The target, an HTH cro/C1-type domain-containing protein from Sphingobacteriaceae: MSKDRKHKRNEHGINVLSKNIRKHRKLKGWTIQQLADKLDLDYSQISRMERGIVNSNVSIIFNIANILEIKAKELLDEDDV

The starting antibody Fv: VH: EVQLVESGGGLIQPGGSLRLSCVVSGFTVSSYVISWIRQAPGKGLEWVSVILTGGSTFYADSVKGRFTISRDSSQNTLYLQMNSLRAEDTAVYYCARLYDNPPAWGQGTLVTVSS VL: DIQMTQSPSPLSASVGDRVTITCQASQDIDDFLNWYQQKPGKAPKLLIHDATSLQAGVPSRFSGSGSGTDFTFTISSLQPEDIATYYCQQEFGARTTFGGGTKVEIK

This is the structural model for those sequences.
């Protein structure tokens, strides 16, 4: 699965995830630092995800959904994001 | 202490090539998002290129196809290979660790493209 | 790319004046907006991150507000050392962009 950057990244999917993480974090009333702490991650890791520059793996998607107390499908919801 | 030091700037004729280097210290070059930002004399800041932690690269339309960003983790160094240089590429080139707090900037290296 | 439209440019004001600079993004960037100060011959210095948060060590006369597409940077009482060019910078997505800059001068 090791390919150049163009074959490894789905920019649409990354943007969908980034917007949904930010949306649901804000709905919880949490800061980025608070979400990072709950996931045992650094502020920068969450900040980069929400800024649409991280190609997150499936495990992190489900871990975030669990912390937010939502279904993983809600992080992948392609509404007007 | 986080530091970024650019080098490799100079005077070059149009159509020429130049490679800029950015030696970083205080962090591992591959673990952070590092960008090239340029500033033409008397003008504003312009993003040029970025390399993400996963190795994906992006370029401003004005340089795409001519410039290549890369890194060498063994030397903790970021590079910008600039080919087919044009007068409008004349600028101070900064490397910067962005998408982080605090951000970090180098001092810049001047590239002058002139006949 | 996300276009950042910054105004005014340039700006002249007196010491003690309230200075306001605005920045408009061509699309919603939430609060991923930074404000930088740059003095001649120097690299840019971050003043405000994430639209409203004051960077450590930055004087409290600097502030930022806004979200979405419309952002404002304010110097509550202009000081002589605030002569500089100010830039907004968006960090939504891999392709960061800067506003055109606002040169602030003392008249």
């Amino acid at each position: 699965m090791s390919k150049d950057r163009k074959h490894k990244r789905n920019e649409h999917g990354i943007n969908v995830l980034s917007k949904n993480i930010r949306k649901h974090r804000k709905l919880k009333g949490w800061t980025i630092q608070q979400l990072a702490d709950k996931l045992d991650l650094d502020y920068s890791q969450i900040s980069r995800m929400e800024r649409g520059i991280v190609n997150s793996n499936v495990s992190i998607i489900f871990n975030i959904a669990n912390i937010l107390e939502i279904k993983a499908k809600e992080l992948l919801d392609e509404d007007d994001v | 202490e986080v530091q970024l030091v650019e080098s490799g700037g100079g005077l070059i004729q149009p159509g020429g090539s130049l490679r800029l280097s950015c030696v970083v210290s205080g962090f591992t070059v591959s673990s952070y998002v590092i960008s090239w930002i340029r500033q033409a004399p008397g003008k504003g800041l312009e993003w040029v290129s970025v390399i993400l932690t996963g190795g994906s690269t992006f370029y401003a339309d004005s340089v795409k196809g001519r410039f290549t960003i890369s890194r060498d983790s063994s030397q903790n160094t970021l590079y910008l290979q600039m080919n087919s240089l044009r007068a409008e590429d004349t600028a101070v080139y900064y490397c910067a660790r962005l998408y982080d707090n605090p951000p970090a900037w180098g001092q810049g290296t001047l590239v002058t493209v002139s006949s | 790319d996300i276009q950042m439209t910054q105004s005014p440019s340039p700006l002249s004001a007196s010491v003690g004046d309230r200075v306001t600079i605005t920045c408009q993004a061509s699309q919603d960037i939430d609060d991923f907006l930074n404000w930088y100060q740059q003095k001649p011959g120097k690299a840019p210095k971050l003043l405000i991150h994430d639209a409203t948060s004051l960077q450590a060590g930055v004087p409290s006369r600097f502030s930022g507000s806004g979200s979405g597409t419309d952002f404002t940077f304010t110097i509550s009482s202009l000081q002589p050392e605030d002569i500089a060019t100010y830039y907004c910078q968006q960090e939504f997505g891999a392709r960061t962009t800067f506003g055109g800059g606002t040169k602030v001068e003392i008249k």

The site spans helical residues E11, N15, K19, R22, K26, Y43, S44, R48, E50 and R51, and loop residues H7, R9, G52 and I53. Target residues carry no prefix, while H: and L: mark the antibody's heavy and light chains, each numbered sequentially. All structures and binding outcomes here are computed, not measured. The reference is the best design so far, initially the starting Fv.

Problem: If we try H:D100G with L:F92Y, what do you anticipate for binding?

Solution: A predicted decline. In the reference, H:D100 hydrogen-bonds to S44 and forms a salt bridge with R48, while L:F92 rests against K19. The variant cannot be placed reliably. Losing the carboxylate is a plausible cause, but the mutations are not separated.

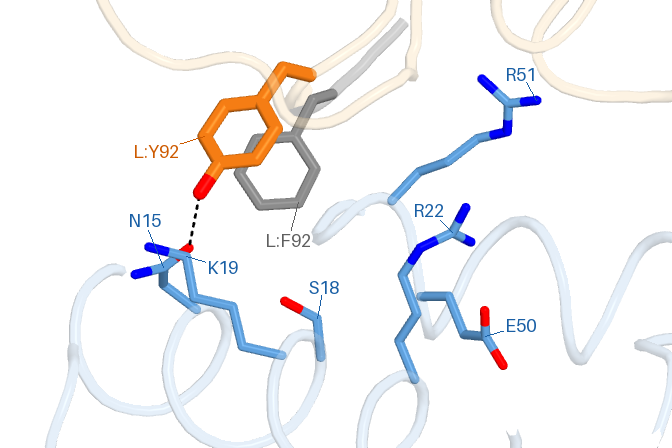
L:F92Y near N15, K19 and R22, with the old side chain gray, the new one orange and target residues blue. Here and below, any dashes link polar atoms that lie close in one sampled model; the text follows the consensus of the predictions, so the two can differ.

Problem: Which way does affinity move with H:F58Y?

Solution: It is predicted to stay put. This CDR-H2 phenylalanine lies against E11, and tyrosine hydrogen-bonds to R9 and E11. Perhaps those bonds only replace bonds to water. We keep phenylalanine.

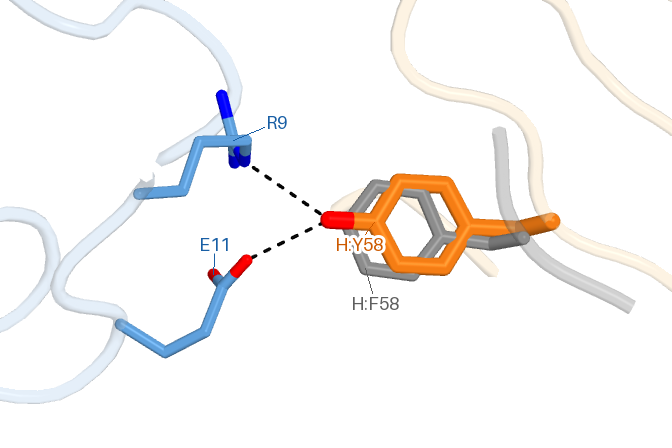
H:F58Y beside R9 and E11.

Problem: Does L:F32Y outperform the reference?

Solution: No, it is predicted to underperform. In CDR-L1, L:F32 nestles against R22, E50 and R51. Tyrosine yields no dependable binding geometry, so we can only infer that the extra hydroxyl fits poorly.

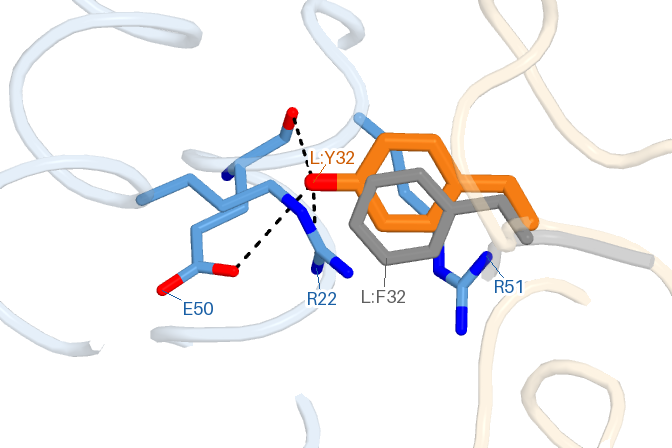
L:F32Y with R22, E50 and R51.

Problem: Would L:D31E with L:G93R outcompete the reference?

Solution: Yes, the model suggests it would. L:D31 grazes K26, and the longer glutamate grazes R22 as well. In CDR-L3, arginine keeps glycine's backbone hydrogen bond with R51 and adds packing and hydrogen bonding to N15. That seems the likelier source of the gain, though neither mutation is tested alone. This becomes the reference.

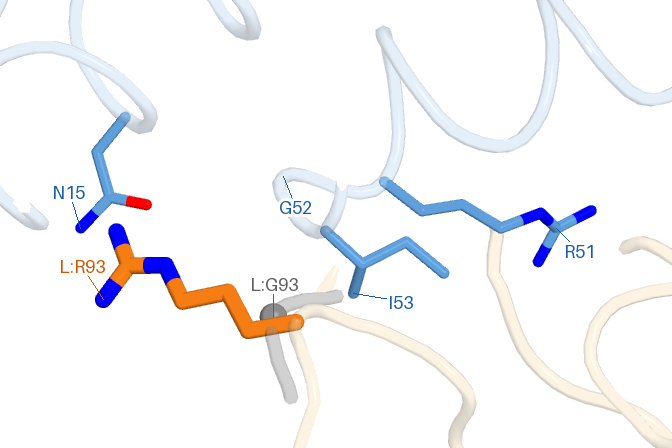
L:G93R with N15, R51, G52 and I53.

Problem: How does binding shift, if at all, with L:T52S and L:R93G?

Solution: It shifts downward in the prediction. Neither residue at L:52 touches the target consistently. Glycine at L:93 retains the backbone bond to R51 but gives up N15, which supports a role for the arginine side chain. The reference stands.

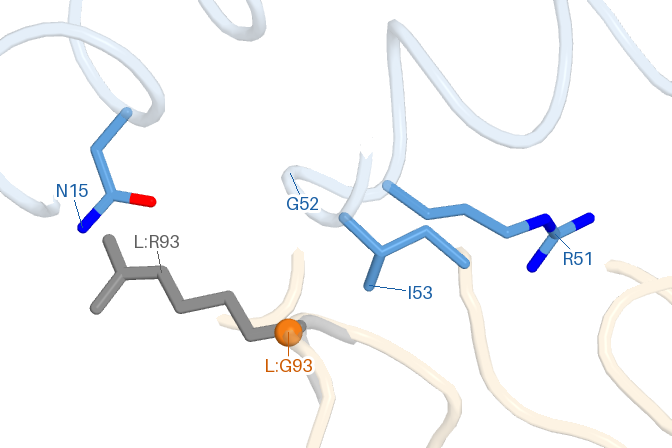
L:R93G with N15, R51, G52 and I53.

Problem: What would you expect from H:F58V with L:F32L?

Solution: A large predicted decline. The reference sets H:F58 against R9 and L:F32 against R22, E50 and R51; the variant's placement is uncertain. Smaller aliphatic groups probably cannot replace flat rings alongside arginines, though we cannot apportion the loss.

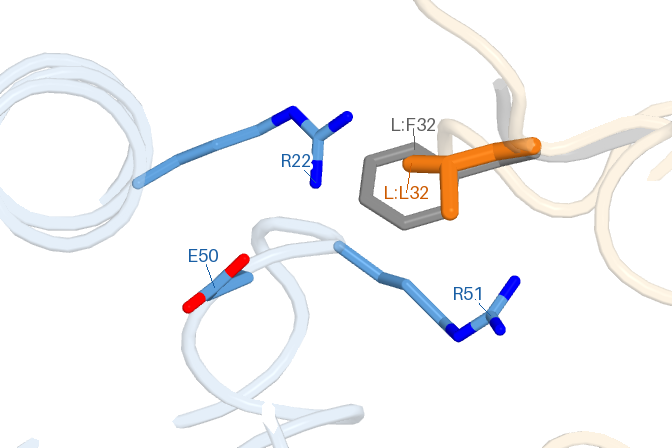
L:F32L overlaid on the earlier pose, with R22, E50 and R51.

Problem: In which direction do H:Y32K and H:N101Q together move affinity?

Solution: Upward, by prediction. H:N101 in CDR-H3 only brushes S44, whereas the longer glutamine lies against Y43 and makes a backbone hydrogen bond with S44. Elsewhere, L:E31 gains a salt bridge with R25. H:Y32 skims R48, and lysine puts a like charge near it, so the pair may succeed despite the lysine. Both mutations carry forward.

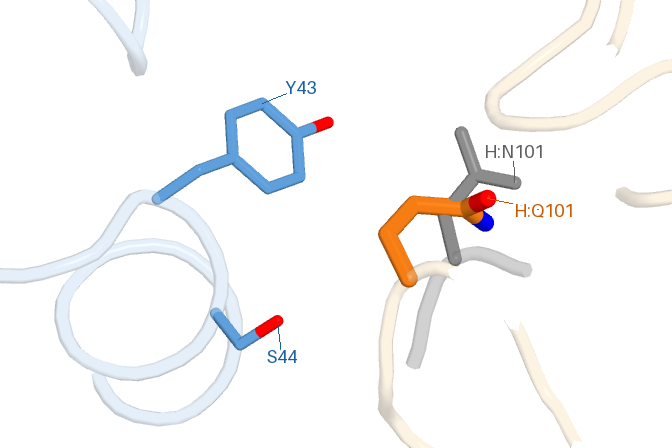
H:N101Q beside Y43 and S44.

Problem: Does H:G54Y with L:F92Y bind better than the reference?

Solution: No, it is predicted to do worse. H:G54 lightly touches K6 and H7, while tyrosine brushes N55 instead. L:F92, now only skimming R22, E50 and R51, becomes a tyrosine hydrogen-bonded to K19. Despite some new contacts elsewhere, L:D30 loses its salt bridge with K26 and L:R93 its packing against N15. We keep the reference.

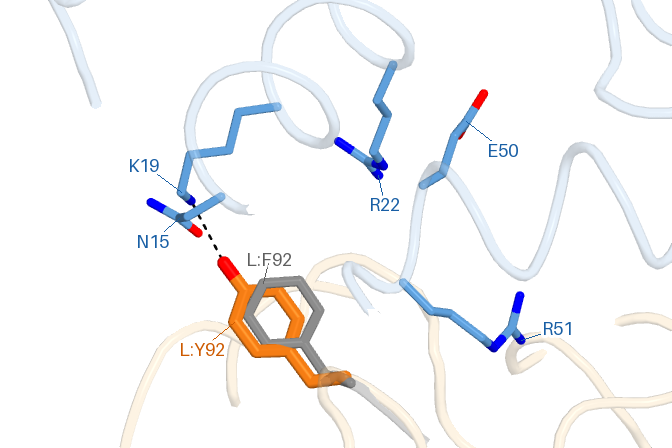
L:F92Y with N15, K19, R22, E50 and R51.

Problem: Would L:F92Y alone outcompete the reference?

Solution: Yes, it is predicted to. Tyrosine replaces those glancing contacts with a hydrogen bond to N15, presumably through its hydroxyl. H:Y99 gains packing against R48, and L:E31 trades R25 for R22. This isolates H:G54Y as the liability in the preceding design, perhaps because CDR-H2 needs glycine's small size or flexibility. We adopt L:F92Y.

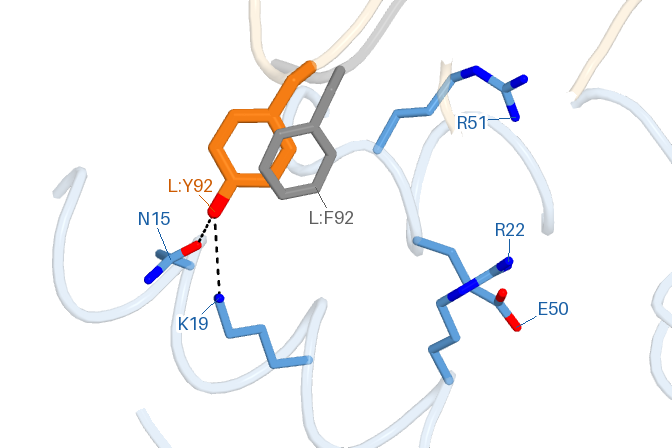
L:F92Y among N15, K19, R22, E50 and R51.

Problem: Can you tell how binding shifts with L:D50G?

Solution: It shifts sharply downward in the model. This CDR-L2 aspartate hydrogen-bonds to Y43 and pairs with R51, and glycine does neither. H:D100 and H:Q101 also lose their bonds to S44, and new CDR-H2 contacts with H7 and R9 do not compensate. The aspartate appears to steady the neighboring interface, and we retain it.

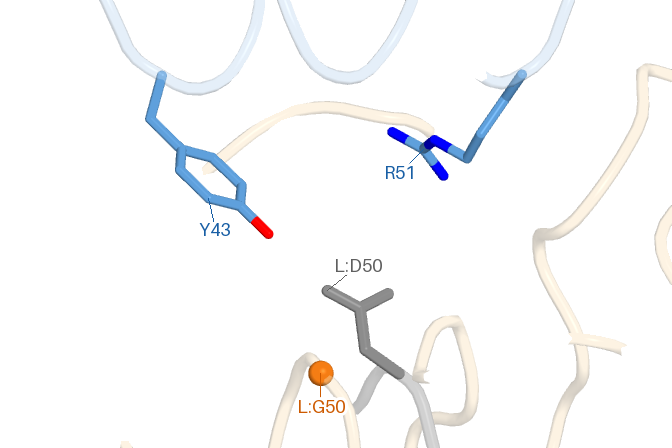
L:D50G beside Y43 and R51.

Problem: What do you anticipate from L:D50F with L:Y92I?

Solution: A steep predicted decline. The mutations remove the groups that bond with Y43, R51 and N15, and no trustworthy arrangement emerges. Hydrophobic bulk seems a poor substitute for these polar partners, although either mutation could dominate.

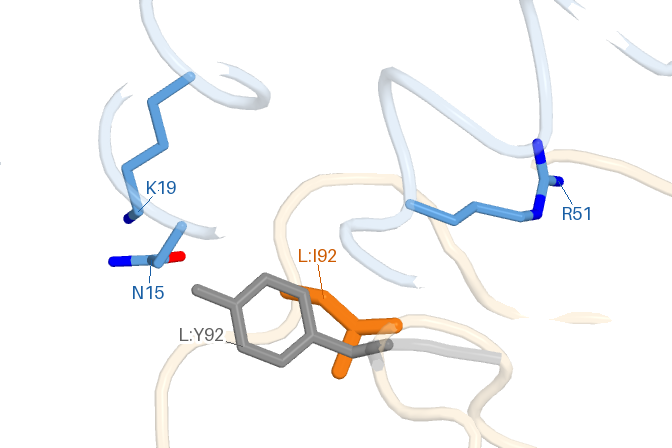
L:Y92I overlaid on the earlier pose, with N15, K19 and R51.

Problem: Where does affinity go with H:D100S?

Solution: Far downward, by prediction. Aspartate's hydrogen bond to S44 and salt bridge with R48 dwindle to faint contact. Serine is polar but shorter and uncharged, so the site probably needs the carboxylate, consistent with the earlier design containing H:D100G.

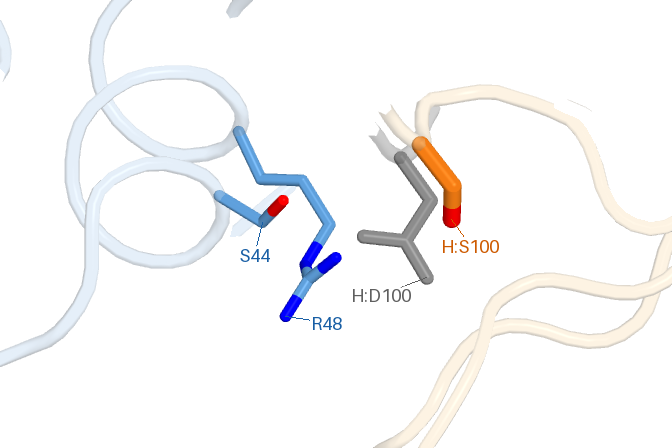
H:D100S beside S44 and R48.

Problem: Does H:F58Y outperform the present reference?

Solution: No, they are predicted to perform alike. Phenylalanine now leans on R9, and tyrosine again hydrogen-bonds to R9 and E11. Extra hydrogen bonds need not bring a net gain, so phenylalanine stays.

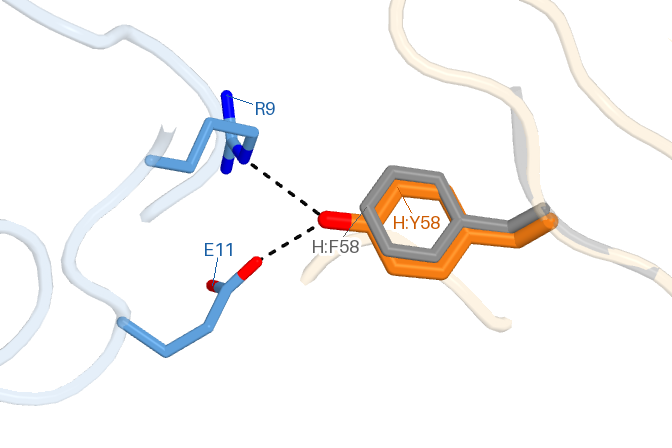
H:F58Y with R9 and E11.

Problem: Would L:E91Y with L:A94K outcompete the reference?

Solution: No, it is expected to lose badly. L:E91 forms a salt bridge with R51, and L:A94 just reaches I53. The variant has no reliable placement. Removing an acid and adding a base plausibly both clash with this arginine-rich surface, but their effects are not separated.

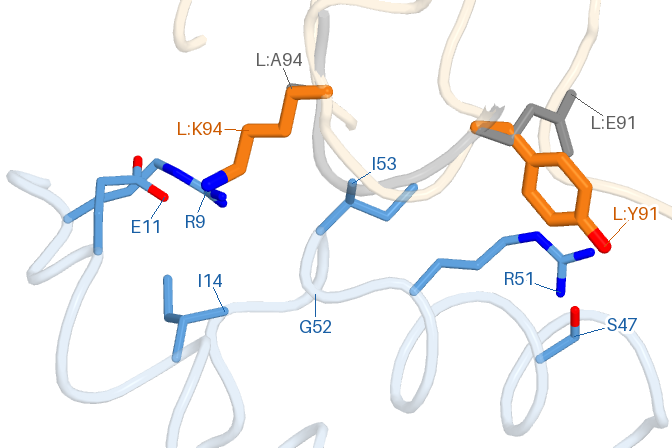
L:E91Y and L:A94K overlaid on the earlier pose, near R9, E11, R51 and I53.

Problem: How does binding shift with H:Y99S and L:E31M?

Solution: Strongly downward, in the prediction. H:Y99 spreads across R48, R51 and I53; serine keeps only the backbone bond and packing with R48. Methionine exchanges L:E31's salt bridges with R22 and K26 for contact with I32. L:R93 also loses its backbone bond with R51, though L:E91 and L:Y92 gain contacts. Lost ring surface and lost charge may both contribute.

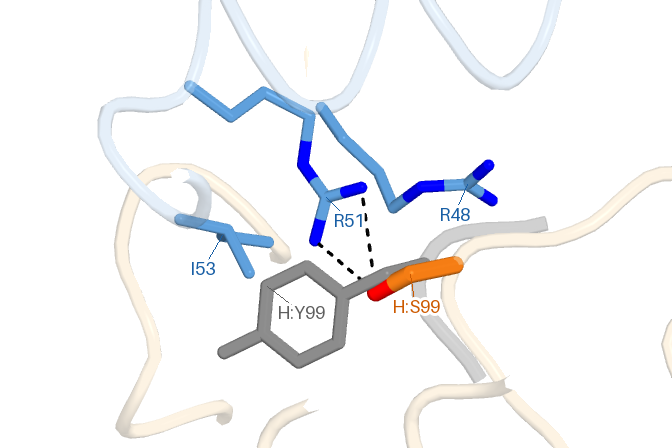
H:Y99S with R48, R51 and I53.

The best design overall carries H:Y32K, H:N101Q, L:D31E, L:F92Y and L:G93R. It is predicted to bind far better than the start, with moderate confidence in the modelled interface.

Its sequence: VH: EVQLVESGGGLIQPGGSLRLSCVVSGFTVSSKVISWIRQAPGKGLEWVSVILTGGSTFYADSVKGRFTISRDSSQNTLYLQMNSLRAEDTAVYYCARLYDQPPAWGQGTLVTVSS VL: DIQMTQSPSPLSASVGDRVTITCQASQDIDEFLNWYQQKPGKAPKLLIHDATSLQAGVPSRFSGSGSGTDFTFTISSLQPEDIATYYCQQEYRARTTFGGGTKVEIK

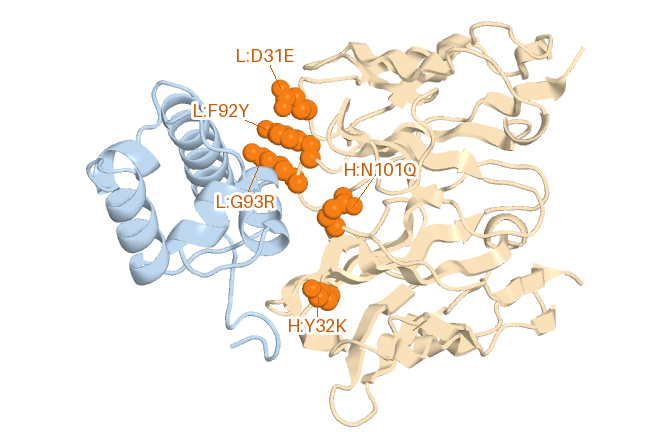
The final complex, with the target pale blue, the binder pale orange and mutated side chains as orange spheres.

For this target, the predictions favor acids facing its basic residues. The clearest cases are L:D50 at R51 and Y43, and H:D100 at R48 and S44. L:E91 at R51, L:D30 at R22 and L:E31 at R22 and K26 extend the pattern on less direct evidence.

They also favor aromatic rings alongside arginines: phenylalanine at L:32, tyrosine at H:99, and either at H:58. N15 suits the hydrogen-bonding side chains of L:Y92 and probably L:R93, while glutamine at H:101 reaches Y43. They argue against removing the central acids, shrinking those rings, or putting tyrosine at L:32 or H:54.